# Reshaping a nanobody against a bacterial iron transporter

The target, a bacterial iron transporter or one domain of it: MTVLGDLDPGQRARVQHVRCEPRVRRRLLEMGLLPGTEIEVIRRAPMGDPIEVRLRGYSLSLRHAEAAGVEVSPRSESVRAGRPSTASPLPAE

The starting nanobody: QVQLVESGGGLVQAGGSLRLSCAASGSVSDIDIEGWYRQAPGKQRELVAAITYAGTLAYADSVKGRFTLSRDNAKNTVYLQMNSLKPEDTAVYYCNVKMDRDYWGQGTQVTVSS

Here is the predicted structure of the unmutated complex.
């Protein structure tokens, strides 16, 4: 079982459960981390805390304890398929 | 000390409808999230639909437009209206409620035949 806190920068996932203690869970729900939400890990601080994630349209910083309580389904890496082709925009545009 | 009572499953032909109910009883307090998950043979349990304490709804892509989750707070009950059922909706459906801890129903079988 994978939690958000275990993902590396660049990994994408979909939220399955928010299993944190009630106070933390309520805060995460208010921040938009709902079941079904697509997320991408953007970066991790050098000390491993906080973790920056991208939701649709905005980014959030999460503490390790918060991220450890978010169960996710990892998505296949689509970096090659989803990255802008560097050849595409270069020529003359 | 919370118990979840699920009902409404069964056998239905493709294109048909079923309505699942999940009533919470016992020491019910502040519910943060509640909804339904399902598990088909050989697959992992997956989210179907959920609603938060603030009324925000989430649906799996595969059921959007066909399934509707609703809540009756006076009865501590959630309903899943399943319309336009397909054979791929066949699974055991589990009610889930997140309060002081995670509570699960025992599951109700939904079987959709052609």
């Amino acid at each position: 079982m994978t939690v958000l806190g275990d993902l590396d920068p660049g990994q994408r996932a979909r939220v399955q459960h928010v299993r944190c203690e009630p106070r933390v869970r309520r805060r995460l729900l208010e921040m938009g981390l709902l079941p079904g939400t697509e997320i991408e890990v953007i970066r991790r601080a050098p000390m491993g805390d906080p973790i920056e994630v991208r939701l649709r349209g905005y980014s959030l910083s999460l503490r390790h304890a918060e991220a450890a309580g978010v169960e996710v389904s990892p998505r296949s890496e689509s970096v090659r398929a989803g990255r802008p082709s560097t050849a595409s925009p270069l020529p003359a545009e | 000390q919370v118990q979840l009572v699920e009902s409404g499953g069964g056998l239905v032909q493709a294109g048909g409808s079923l309505r699942l109910s999940c009533a919470a009883s016992g020491s019910v307090s502040d519910i943060d999230i509640e909804g339904w998950y399902r598990q088909a043979p050989g697959k992992q349990r997956e989210l179907v639909a959920a609603i938060t304490y603030a009324g925000t709804l989430a649906y799996a892509d595969s059921v959007k437009g066909r399934f509707t989750l609703s809540r009756d707070n006076a009865k501590n009950t959630v309903y899943l209206q399943m319309n336009s059922l397909k054979p791929e909706d066949t699974a055991v459906y589990y009610c889930n409620v997140k309060m002081d801890r995670d509570y699960w129903g025992q599951g109700t079988q939904v079987t959709v035949s052609s």

The site joined a helix bearing target R25, R26, L29 and E30 to a loop bearing target L34 and P35, with target Q16 and H17 on a nearby strand. The nanobody's CDR1 and CDR2 loops faced the helix and loop, while its framework and CDR3 reached the strand.

All structures here were computed, and every verdict on binding came from a prediction rather than a measurement. Numbering runs sequentially along each chain, and residues belong to the nanobody unless marked as the target's. Each round began from the parent, the best design so far.

## The helix and its neighboring proline

In round 1, given D32->G, predicted binding dropped sharply. D32 had rested against target R25 and formed salt bridges with target R25 and R26. The variant could not be placed reliably, but glycine has no side chain to pair with either arginine, which probably explained the loss.

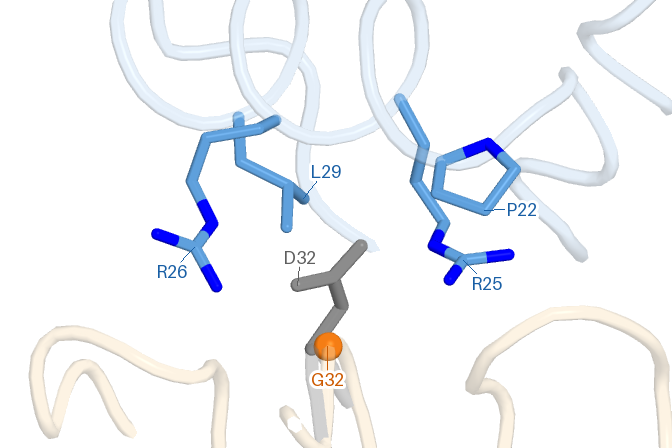
D32->G overlaid on the parent's pose, with the old residue gray, the new one orange, and target P22, R25, R26 and L29 blue. The close-ups each come from a single predicted structure, whose polar contacts are dashed; only those that persist from model to model count as bonds in the text.

For D32->T with I33->L in round 2, the model expected binding to fall steeply. No dependable pose emerged. Threonine removed the negative charge, while leucine reshaped a side chain that had fitted against target L29 and P35. Either swap could have contributed.

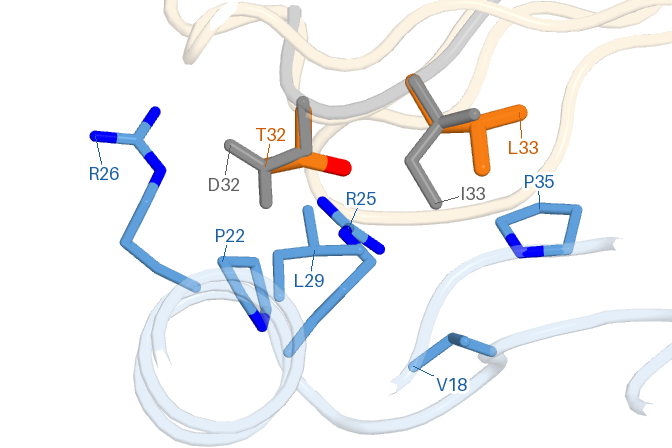
D32->T and I33->L overlaid on the parent's pose, near target R25, R26, L29 and P35.

Round 3 paired D32->E with Y53->D, and the verdict was poorer predicted binding. Glutamate kept the charge but lengthened its reach. Aspartate removed a ring that had lain against target R26 and L29, from a residue that also hydrogen-bonded to target E30. An acid there might repel that glutamate, though the pose was too uncertain to tell.

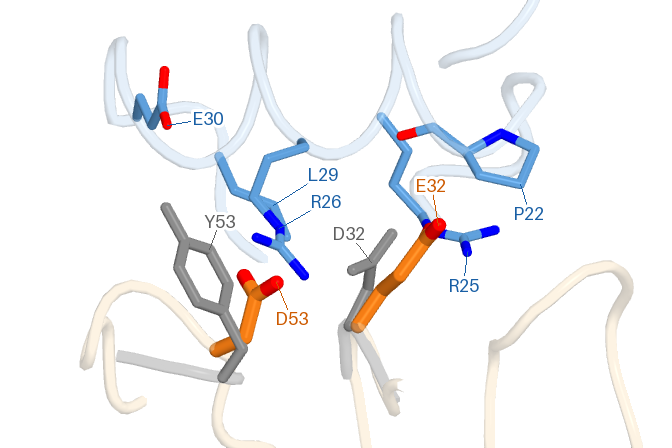
D32->E and Y53->D overlaid on the parent's pose, near target R25, R26, L29 and E30.

With I33->L and M99->V in round 4, modelled binding dropped, and the pose was again unresolved. M99 had bonded to target R25 through its backbone, which valine could in principle also do. Leucine at 33 had now appeared in two losses, but never alone, so it remained only a suspect.

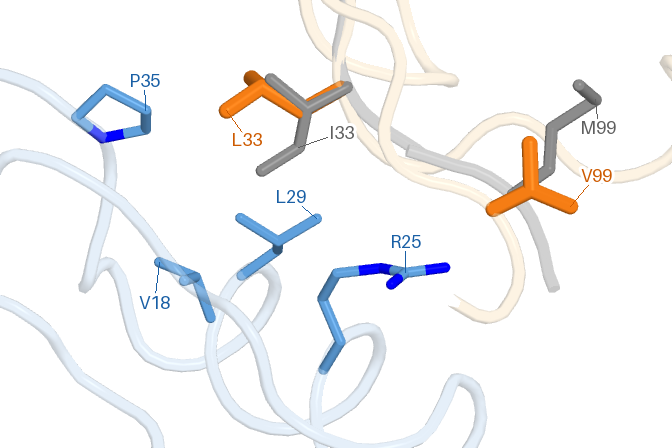
I33->L and M99->V overlaid on the parent's pose, near target V18, R25, L29 and P35.

For D30->Q with A50->V in round 5, binding was expected to fall a long way. D30 had made no lasting contact, whereas A50 had sat against target P35. A branched valine may have crowded the proline, but no trustworthy pose was available to confirm it.

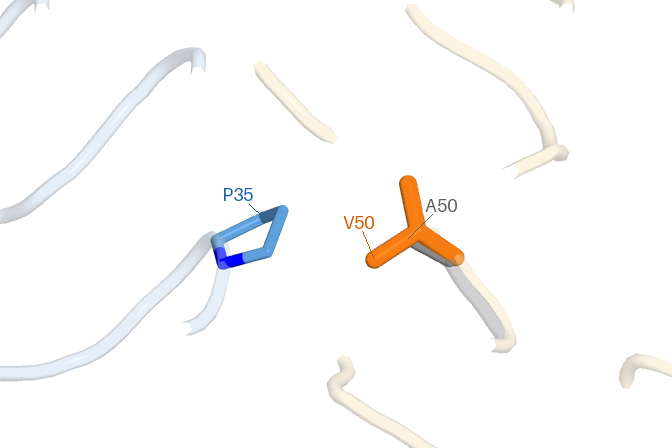
A50->V overlaid on the parent's pose, beside target P35.

## Along CDR2

Round 6 tried A58->N, and the result was improved predicted binding. Alanine had only grazed target P35. Asparagine reached target L34 and G36 and hydrogen-bonded to the backbone of target P35, so a longer, polar side chain appeared to suit this loop. The variant became the parent.

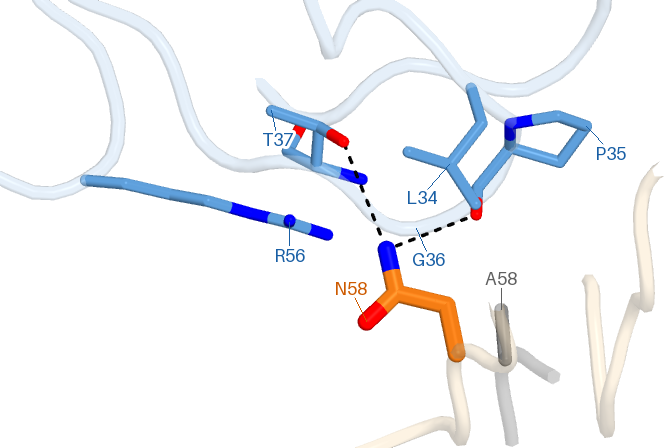
A58->N beside target L34, P35, G36, T37 and R56.

Given T56->I in round 7, computed binding stayed about level. Position 56 traded contact with target L34 for target E30. D32 and Y53 gained packing on the helix, while framework Y37 lost its hold on target Q16 and H17. These changes may have cancelled out, and the swap was not kept.

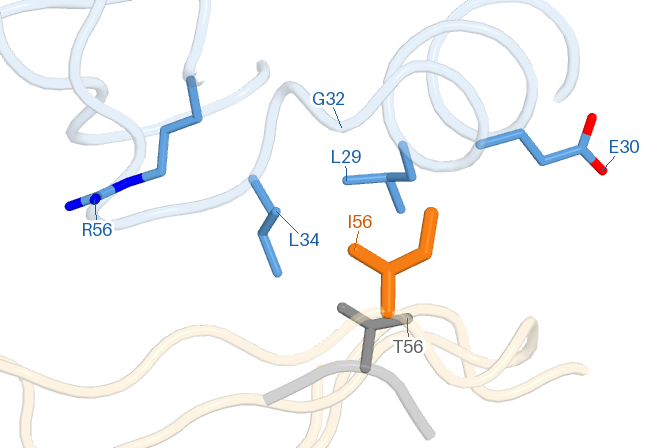
T56->I beside target L29, E30, G32, L34 and R56.

For Y53->H with M99->W in round 8, the model expected binding to fall. Histidine still touched target R26 but lacked tyrosine's contacts with target L29 and E30. Tryptophan preserved the backbone bond to target R25. The smaller ring at 53 was a plausible cause, although the swaps were not separated and Y37 also lost its hydrogen bonds.

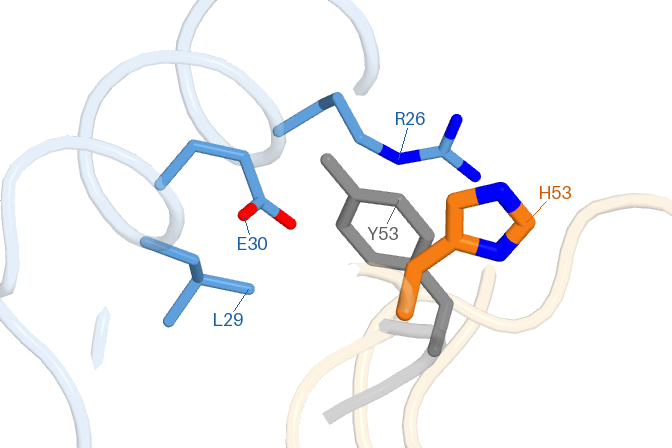
Y53->H beside target R26, L29 and E30.

## CDR3 and CDR2, on either side of the site

Round 9 made the swap N96->I, and the prediction was much poorer binding. N96 had only brushed target H17, and the variant had no reliable pose, so the contacts did not explain the loss. The asparagine may have supported the shape of CDR3.

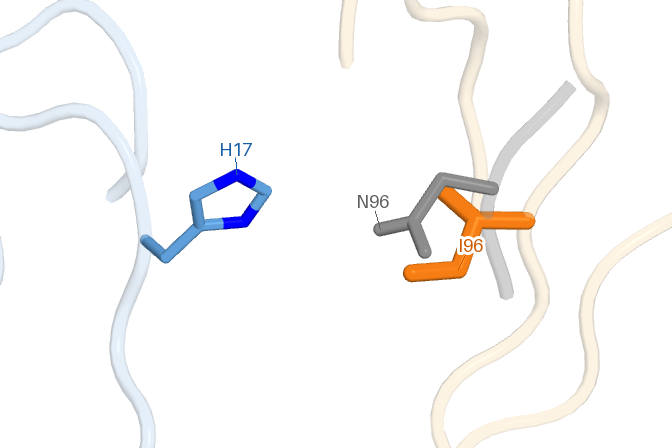
N96->I beside target H17.

With T52->G and D102->S in round 10, predicted binding dropped heavily. T52 had leaned on target L34, and D102 had formed a salt bridge with target R19 in the starting design. The variant's placement was uncertain, leaving lost packing, lost charge and a more flexible CDR2 as possible causes.

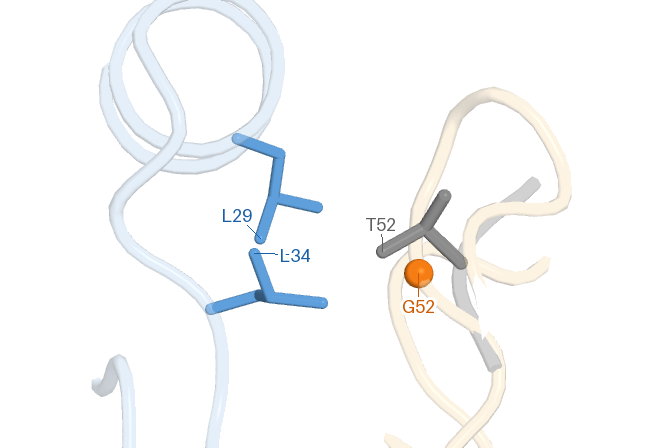
T52->G overlaid on the parent's pose, near target L29 and L34.

For T56->I with K98->Q in round 11, binding was expected to rise. I56 met target E30 and G32 instead of target L34. K98 had contacted target H17 and R25, whereas glutamine hydrogen-bonded to that arginine. I31 and Y53 gained hydrogen bonds to target R26, and Y37 again let go of the strand.

Since T56->I alone had changed little in the same parent, K98->Q made the difference, at least alongside I56. Removing a positive charge beside an arginine plausibly eased repulsion. Both swaps were carried forward.

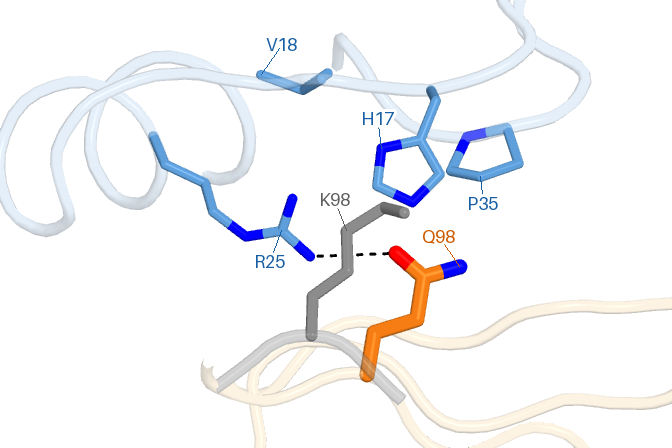
K98->Q beside target H17, V18, R25 and P35.

## CDR1 and CDR2 against the helix and loop

Round 12 combined I31->D with N58->I, and the outcome was far poorer predicted binding, with no settled pose. I31 had bonded to target R26 through its backbone. N58 had by now been hydrogen-bonding to target T37 and R56 as well as the backbone of target P35. Isoleucine's side chain cannot form such bonds, though the new acid at 31 may also have hurt.

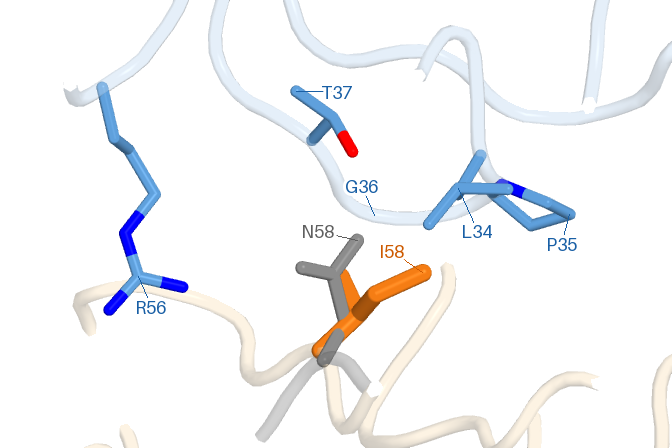
N58->I beside target L34, P35, G36, T37 and R56.

Given T52->W in round 13, modelled binding dropped. Tryptophan kept threonine's contacts with target L29 and L34 and added target E30, but the nanobody shifted. Framework bonds to target Q16 formed while those from I31 and Y53 to target R26 disappeared. The large ring probably did not fit the parent's arrangement.

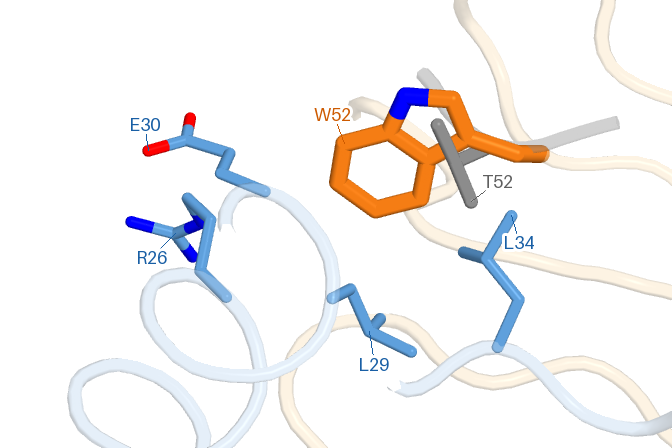
T52->W beside target R26, L29, E30 and L34.

For E34->W with A54->S in round 14, the model expected binding to rise greatly. Alanine had made no stable contact, but serine hydrogen-bonded to target E30 through both backbone and side chain. T52 also bonded to that glutamate and I33 reached target L34, although I31 and Y53 lost their bonds to target R26.

Hydroxyls and backbone amides are good partners for a carboxylate, which offered one explanation. Position 34 had no steady contact before or after, yet could have helped indirectly. Both swaps entered the parent.

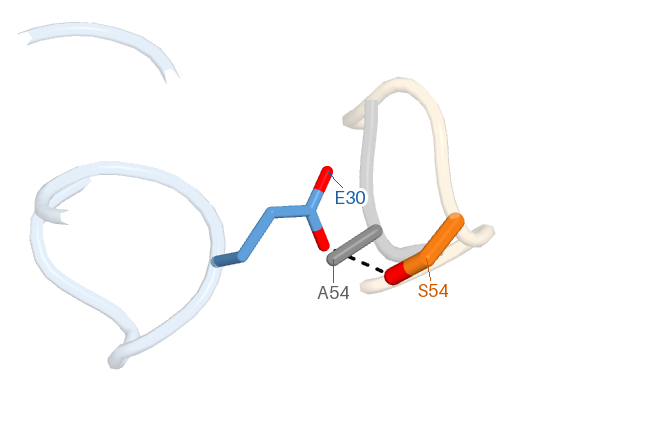
A54->S beside target E30, with the previous parent overlaid on the new pose.

Round 15 brought D30->L with I56->T, and the verdict was much poorer predicted binding. Leucine settled against target R26, which aspartate had scarcely reached. Threonine kept contact with target L34 but lost target E30, and T52 and Y53 lost their bonds to that glutamate too. Either this loosened network or the removal of an acid near the arginines could have been responsible.

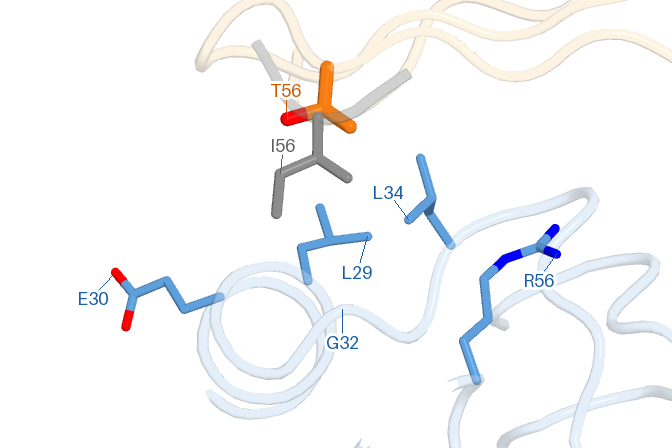
I56->T beside target L29, E30, G32, L34 and R56.

With Y53->F in round 16, computed binding dropped. Phenylalanine lay against target R26, L29 and E30, but the backbone bonds from positions 53 and 54 to target E30 vanished, as did the bond from T52. Tyrosine's hydroxyl seemed to help position the loop indirectly, and wider packing did not compensate.

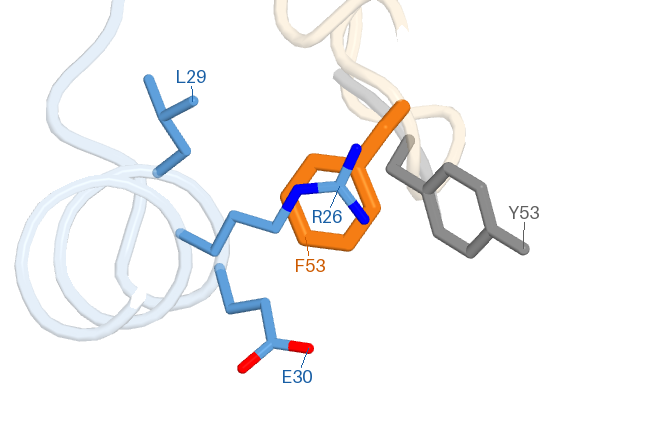
Y53->F beside target R26, L29 and E30.

## The whole interface

The best design came from round 14 and was predicted to bind far better than the start, with a confidently modelled interface. It carried E34->W, A54->S, T56->I, A58->N and K98->Q.

Its sequence: QVQLVESGGGLVQAGGSLRLSCAASGSVSDIDIWGWYRQAPGKQRELVAAITYSGILNYADSVKGRFTLSRDNAKNTVYLQMNSLKPEDTAVYYCNVQMDRDYWGQGTQVTVSS

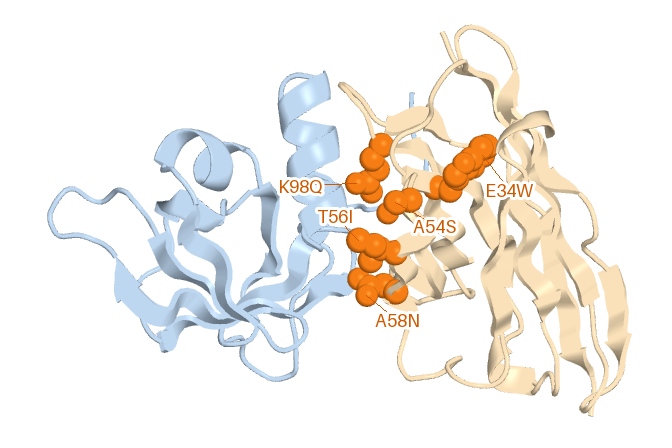
The final complex, with the target pale blue, the nanobody pale orange and the side chains that differ from the start as orange spheres.

The predictions favored aspartate at 32 to pair with target R25 and R26, and isoleucine at 33 against the nonpolar patch of target L29, L34 and P35. Around target E30, they favored hydrogen bonds from the small hydroxyl residues T52 and S54 and from the loop backbone, with tyrosine retained at 53 and isoleucine packed alongside at 56. Neutral amides suited the flanks, where N58 bonded to target P35, T37 and R56, and Q98 ended up bonding to target Q16 and H17.

The predictions disfavored stripping the side chain from 32, putting tryptophan at 52, removing the hydroxyl at 53 and placing isoleucine at 96. Paired swaps gave less certain warnings against leucine at 33, valine at 50, a nonpolar residue at 58 and loss of the acids at 30 and 102. Overall, they favored well-placed polar partners around a compact nonpolar center over added bulk at the interface.